Fitting a nanobody to a helix-turn-helix protein

This site on a DNA binding HTH domain-containing protein asks for several kinds of chemistry at once. Phenylalanine and methionine side chains offer surfaces to cover, glutamates need water or a countercharge, and an asparagine and the nearby loop backbone need well-aligned hydrogen bonds. The structures and outcomes here are all computed predictions, with no laboratory measurement behind them.

The target sequence: MQVAIPERVIERAIQQKYFNVTAGANFLGISPSTFRIWLKKYDFKPISIDGQILYDKEVLQKFMEDHKL

The starting nanobody: EVQLQASGGGFVQPGGSLRLSCAASGYTLSTYTIGWFRQAPGKEREFVSAINALRSGTTYYADSVKGRFTISRDNSKNTVYLQMNSLRAEDTATYYCAPVYRGGDGEFYSAYDYWGQGTQVTVSS

Predicted complex (target, then binder):
Amino acid sequence: MQVAIPERVIERAIQQKYFNVTAGANFLGISPSTFRIWLKKYDFKPISIDGQILYDKEVLQKFMEDHKL
Amino acid sequence: EVQLQASGGGFVQPGGSLRLSCAASGYTLSTYTIGWFRQAPGKEREFVSAINALRSGTTYYADSVKGRFTISRDNSKNTVYLQMNSLRAEDTATYYCAPVYRGGDGEFYSAYDYWGQGTQVTVSS
Repeated sequence: MQVAIPERVIERAIQQKYFNVTAGANFLGISPSTFRIWLKKYDFKPISIDGQILYDKEVLQKFMEDHKL
Repeated sequence: EVQLQASGGGFVQPGGSLRLSCAASGYTLSTYTIGWFRQAPGKEREFVSAINALRSGTTYYADSVKGRFTISRDNSKNTVYLQMNSLRAEDTATYYCAPVYRGGDGEFYSAYDYWGQGTQVTVSS
């Protein structure tokens, strides 16, 4: 018997560590528009998970620490 | 699926204290910048306080509540708190918590168009 992990559990785990633009902006405390400007200006490297373009939480956290934000 | 629930309101005399709680089911709050807003009858909703999701734990307060209110986060309980001391009649309002962001104008806005039920705080003169 194979135990299936609900897709919502997997999605929540991914959402804790990897953010789309809206979630990343919320984590950083800025608007999505501002975050999109930052993505280009600071050249944040995206990752792909299940076909979605996401951004690593620790990268964003370290960025904020490095810029004293 | 994620619903932020504000609770802990009540009736209190001027000078009294209350602690509000903001909790979620089905979501971890630790990655969210969370803020408190309040709305008195006939008035617009106004910003009260916010706490960022970063390791810095930076907090923000409206001028009207500085020194009296303290926002805090307890990730082990998946809860954000608003400790309200030295309450005044003008603090009477329905209080809401929501994910927030700071705009380019320096003001705080709700990140999502959802407010929930809120919790009533009544400071009786």

Numbering is sequential along each chain, with no antibody scheme. Each candidate is built on the working design, the best so far, and compared with it.

We begin with Tyr27→Asn and Arg55→Asn. Binder Tyr27, in CDR1, has no steady target contact. Arg55, in CDR2, forms salt bridges with target Glu58 and Glu65, lies against target Gln61 and hydrogen-bonds to it through its own backbone. Swap in both and the nanobody is predicted to be a much weaker binder. It has no reliable placement, so any reason must be inferred from the old contacts. Losing the salt bridges is plausible, though either replacement could contribute.

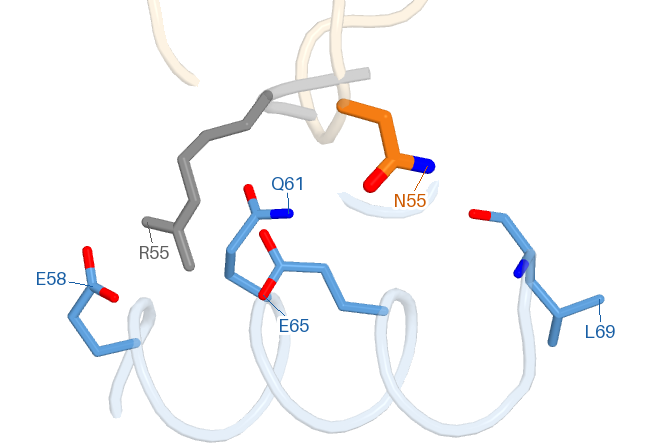
Arg55→Asn laid onto the earlier pose, with the old side chain gray, the new one orange, and target Glu58, Gln61, Glu65 and Leu69 blue. In every panel, a dashed line is a polar contact in that particular model; a bond that most other predictions lack is treated as absent in the text.

Still on the starting design, Arg55→Lys alters the same salt-bridging residue, while Tyr112→Thr changes a CDR3 residue that grazes target Thr22 and Asn26. In silico, affinity declines sharply, and the binding mode is uncertain. Lysine keeps the charge but may lack arginine's reach and hydrogen-bond geometry. Its effect cannot be separated from the threonine's.

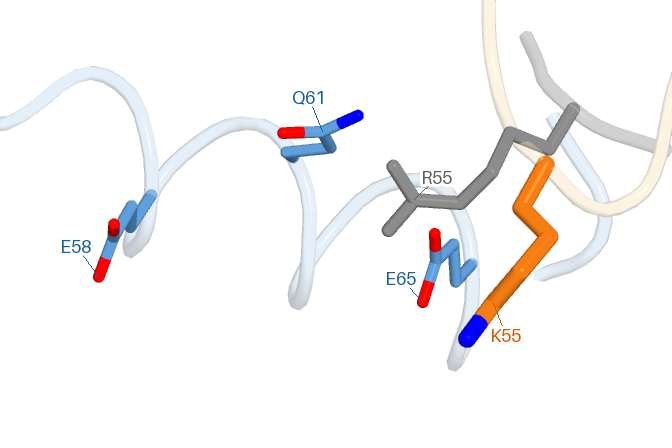
Arg55→Lys with target Glu58, Gln61 and Glu65.

Tyr32→His replaces a CDR1 ring that lightly touches target Asn26. This candidate underperforms the working design in predicted binding. No dependable contacts emerge, but a more polar ring may suit this spot less well.

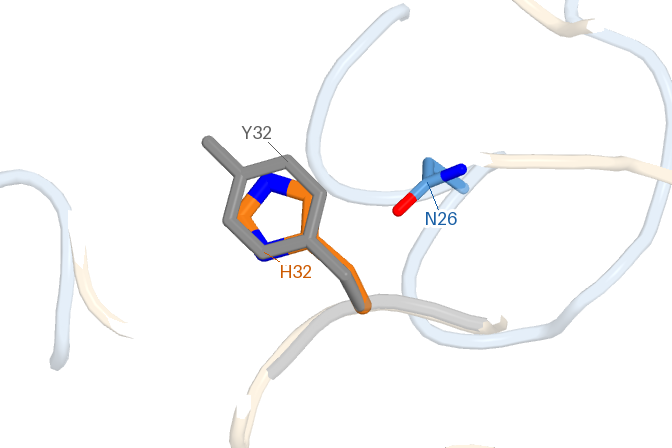
Tyr32→His with target Asn26.

Pro99→Ile changes a residue at the base of CDR3, also just brushing target Asn26. The model says it greatly weakens the interface, leaving the complex ill defined. With so little direct contact, I suspect proline's constrained backbone helps shape the loop.

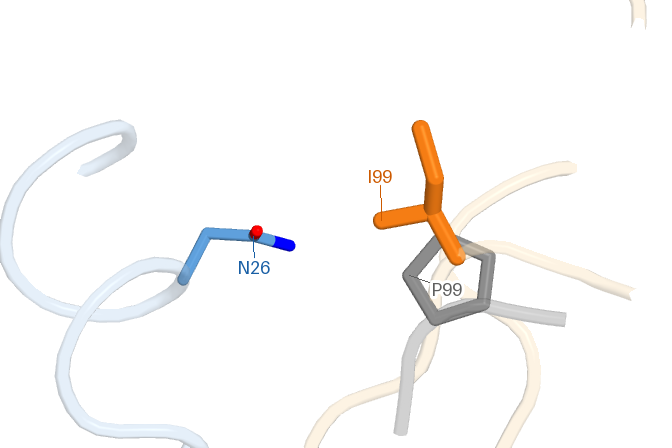
Pro99→Ile with target Asn26.

Next come Thr28→Leu and Leu54→Phe. Binder Thr28, in CDR1, hydrogen-bonds to target Gln16, and Leu54, in CDR2, nestles against target Phe27, Gln61 and Met64. Here is what the pair does: it lowers predicted affinity steeply. The new contacts are unresolved. Losing the threonine hydroxyl, crowding the patch with a ring, or both could be responsible.

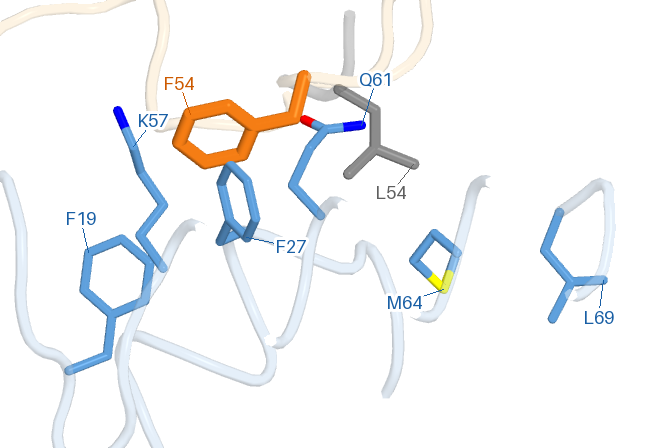
Leu54→Phe laid onto the earlier pose, with target Phe19, Phe27, Lys57, Gln61, Met64 and Leu69.

Tyr101→Phe removes only the hydroxyl from a CDR3 ring resting on target Ile30 and Ser31. As I read the prediction, this is a large loss for binding. The nanobody finds no convincing position, and the old contacts do not explain why, since phenylalanine should pack similarly.

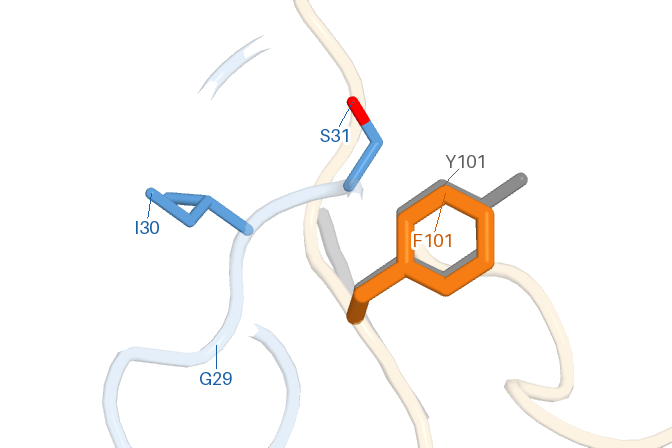
Tyr101→Phe laid onto the earlier pose, with target Gly29, Ile30 and Ser31.

Leu54→Arg puts a charge where leucine meets target Phe27, Gln61 and Met64. Make this swap and the modelled binder ends up far weaker, with no settled orientation. The likely cost is stripping water from a charged group against a largely nonpolar patch.

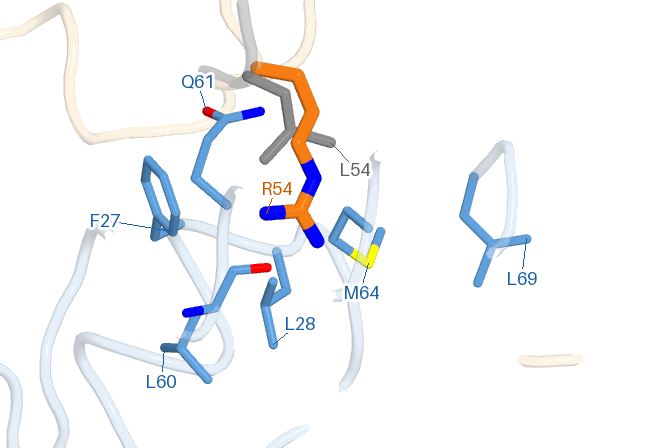
Leu54→Arg laid onto the earlier pose, with target Phe27, Leu28, Leu60, Gln61, Met64 and Leu69.

Leu54→Tyr offers the same patch an uncharged aromatic ring. Computed affinity falls far below the working design's. The ring cannot be placed with confidence, but the result suggests that shape matters too, with compact, branched leucine fitting where a long, flat side chain does not.

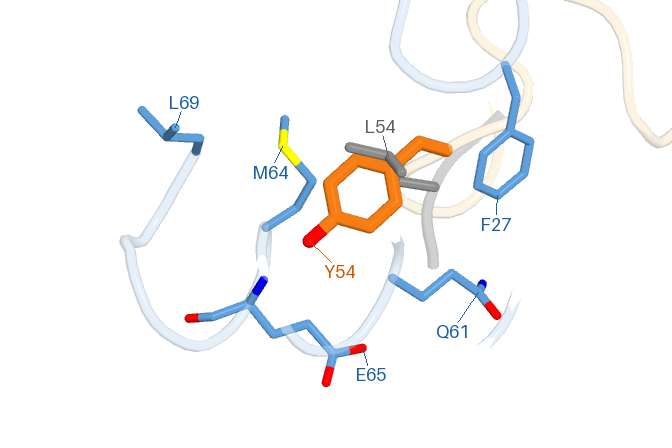
Leu54→Tyr with target Phe27, Gln61, Met64, Glu65 and Leu69.

Pro99→Arg returns to the proline that skims target Asn26. The nanobody carrying it is expected to bind far less well than the working design, and no clear complex emerges. A similar result from isoleucine and arginine points toward the loss of proline itself.

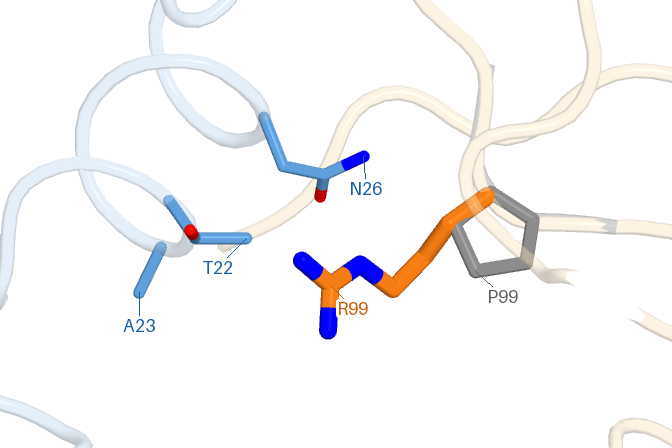
Pro99→Arg laid onto the earlier pose, with target Thr22, Ala23 and Asn26.

Thr31→Leu and Thr33→Leu come together in CDR1. Binder Thr31 leans on target Phe19. Thr33 touches target Gly29 and hydrogen-bonds with target Asn26, each residue's side chain meeting the other's backbone. The model has the interface weakening severely, with no trustworthy geometry. Leucine cannot supply Thr33's hydroxyl, and extra bulk at either position may hold the loop away.

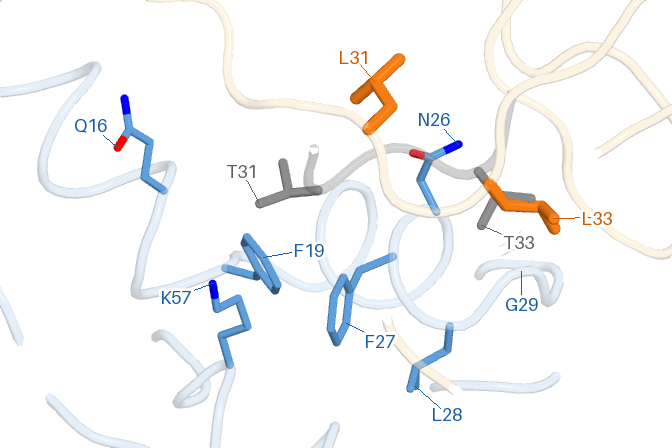
Thr31→Leu and Thr33→Leu laid onto the earlier pose, with target residues including Phe19, Asn26 and Gly29.

Leu54→Phe now accompanies Arg102→Leu. Binder Leu54 covers target Phe27, Gln61 and Met64, while Arg102, in CDR3, hydrogen-bonds backbone to backbone with target Gly29. The effect is a steep drop in predicted affinity, with the docking left in doubt. Leucine could in principle keep that backbone bond, so I suspect the ring at 54, although this pair cannot establish it.

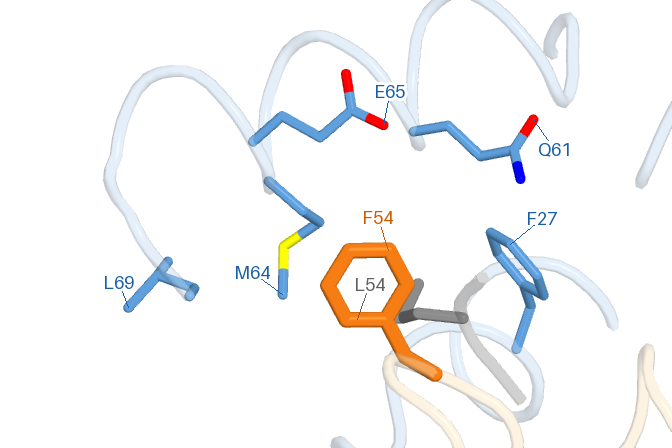
Leu54→Phe with target Phe27, Gln61, Met64, Glu65 and Leu69.

Tyr32→Asn trades the ring beside target Asn26 for a short amide. I read this as a large predicted loss for binding. There are no reliable new contacts, but alongside histidine it suggests that smaller polar residues remove useful packing, perhaps within the nanobody.

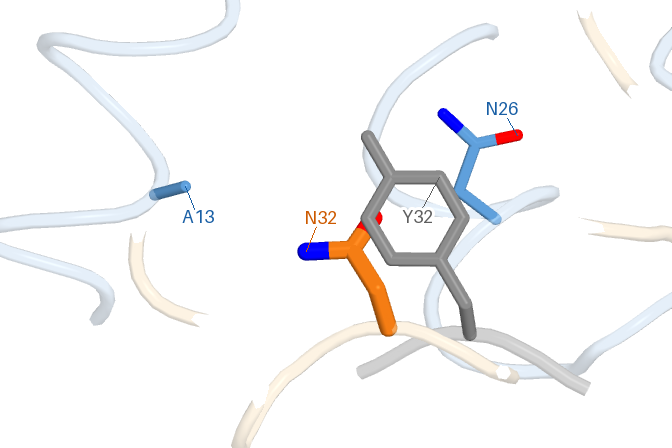
Tyr32→Asn with target Ala13 and Asn26.

Val100→Gln lengthens a CDR3 residue in glancing contact with target Asn26 and Gly29. Put it in and the binder comes out much weaker in the prediction, without a well-defined bound position. Valine's branching may help hold this stretch of backbone in shape.

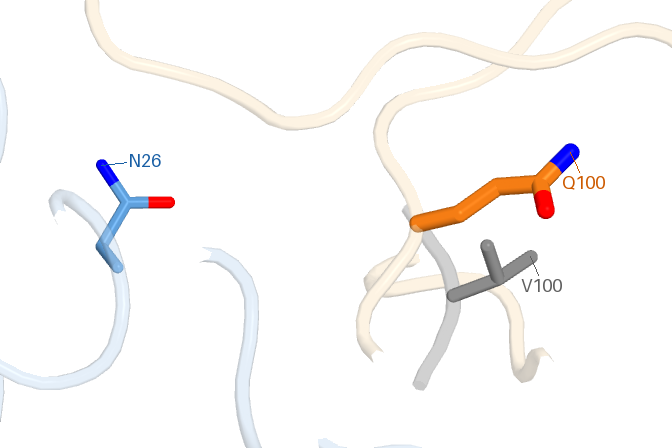
Val100→Gln with target Asn26.

Arg55→Asn with Val100→Asn changes both the partner of target Glu58 and Glu65 and the valine beside target Asn26 and Gly29. In silico, affinity drops a long way, and the arrangement is again unclear. Lost charge pairing and a disturbed CDR3 are both plausible causes.

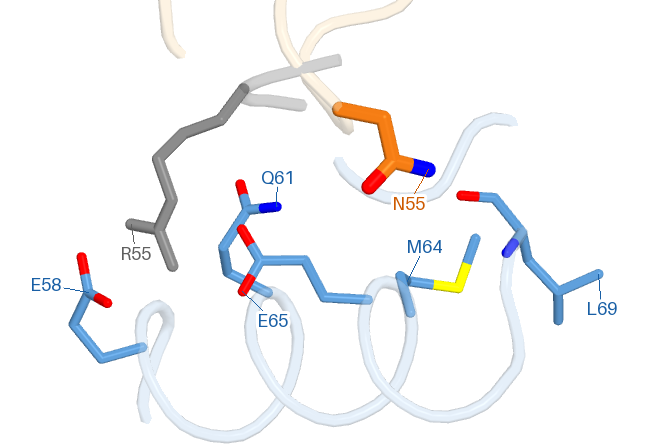
Arg55→Asn laid onto the earlier pose, with target Glu58, Gln61, Met64, Glu65 and Leu69.

Thr58→Arg is paired with Tyr112→His. Binder Thr58, in CDR2, has no persistent target contact, and Tyr112 grazes target Thr22 and Asn26. This candidate outperforms the working design in predicted binding, and both replacements are carried forward. Neither new side chain steadily touches the target, and the hydrogen bond from binder Gly26's backbone to target Arg12 disappears. The contacts do not explain the gain, and neither replacement can take sole credit.

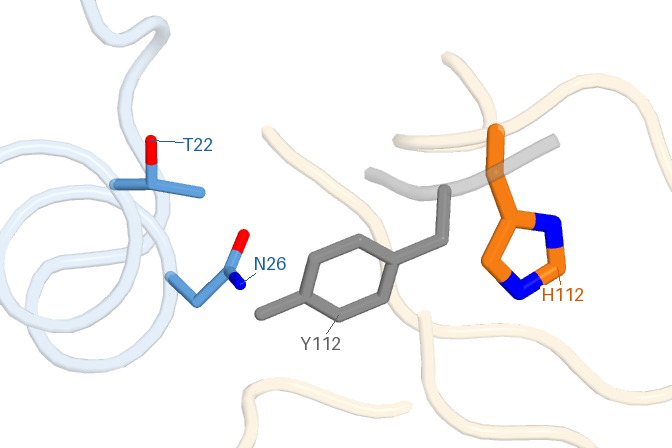
Tyr112→His with target Thr22 and Asn26.

On this new working design come Tyr32→Val and Arg55→Met. Binder Tyr32 now sits against target Asn26, and Arg55 still engages target Glu58, Gln61 and Glu65. The model says the pair greatly weakens the interface and offers no firm placement. Methionine cannot form the salt bridges, and valine may be too short to fill tyrosine's space, so either could be responsible.

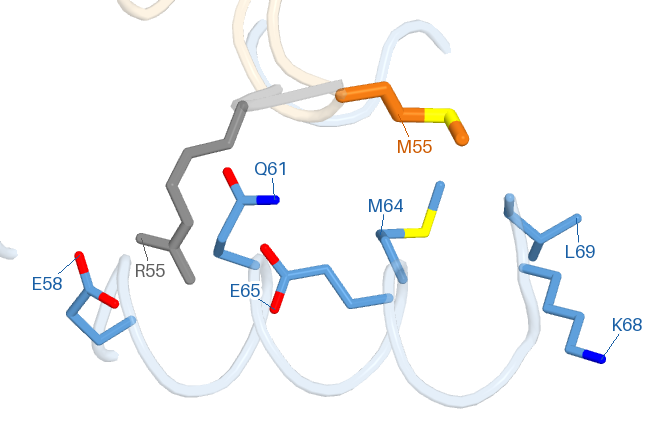
Arg55→Met laid onto the earlier pose, with target Glu58, Gln61, Met64, Glu65, Lys68 and Leu69.

Thr31→Tyr brings an aromatic ring to the position touching target Phe19. What this does is lower expected affinity sharply. No credible complex emerges to show ring stacking. Together with the earlier candidate containing leucine here, it suggests there is room only for a small side chain.

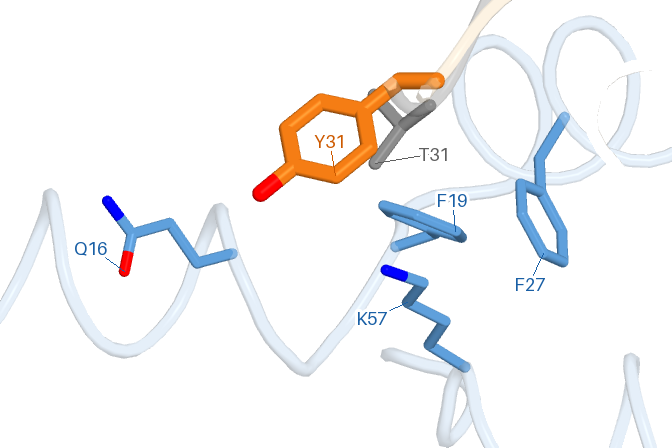
Thr31→Tyr with target Gln16, Phe19, Phe27 and Lys57.

Tyr32→Met replaces the ring lying against target Asn26 with a flexible thioether. The way I see it, this is a large predicted gain for binding, and it is kept. Met32 itself only brushes Asn26, but its neighbours engage that target residue more. Binder Val100 gains a backbone hydrogen bond to it. Binder Thr33 now packs against it, and the Thr33 backbone switches from bonding the asparagine's backbone to bonding its side chain, as in the starting design. Methionine may supply nonpolar packing that histidine and asparagine lack, while bending enough to let the loops settle.

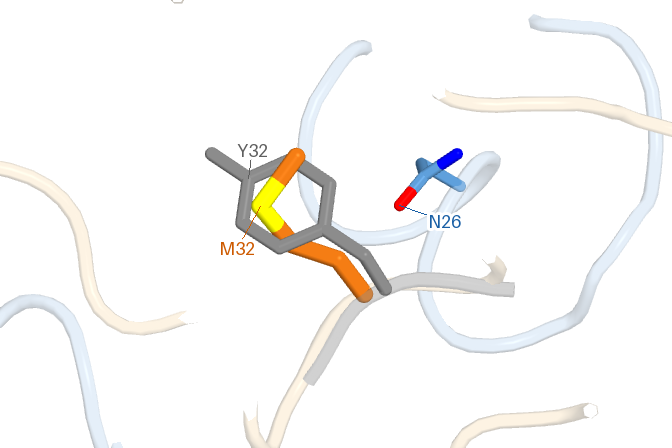
Tyr32→Met with target Asn26.

The best design overall carries Tyr32→Met, Thr58→Arg and Tyr112→His. It is predicted to bind far better than the start, though confidence in its interface is only moderate.

Its sequence: EVQLQASGGGFVQPGGSLRLSCAASGYTLSTMTIGWFRQAPGKEREFVSAINALRSGRTYYADSVKGRFTISRDNSKNTVYLQMNSLRAEDTATYYCAPVYRGGDGEFYSAHDYWGQGTQVTVSS

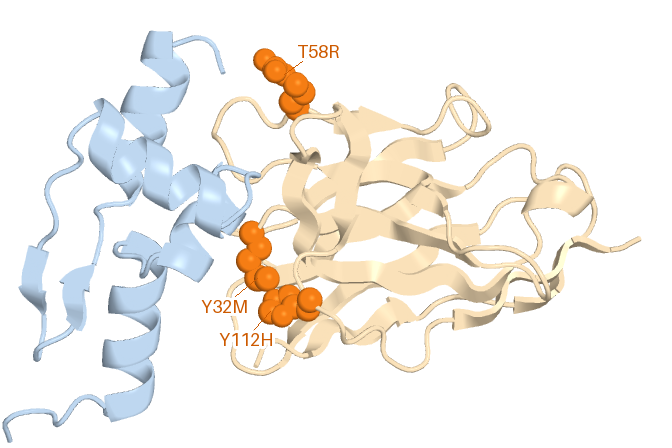
The whole final complex, with the target pale blue, the binder pale orange and the side chains that differ from the start as orange spheres.

Against this target, the predictions favor a compact aliphatic residue at binder position 54, with Ala53 beside it on target Phe27, and arginine at 55 reaching target Glu58 and Glu65. The case for arginine rests on its contacts and on paired replacements. In CDR1 they favor small threonines, with hydroxyls at 28 and 33 for target Gln16 and Asn26, and little bulk at 31 against target Phe19. In CDR3 they favor keeping Pro99, Val100 and Tyr101, so that the ring covers target Ile30 and Ser31 and the backbone at 100 and 102 meets target Asn26 and Gly29.

They disfavor rings or charge at binder position 54, a ring at 31, and small polar residues at 32. The predicted gains come from positions with little direct contact, most clearly a flexible, nonpolar methionine at 32 that appears to help neighbouring residues close around target Asn26.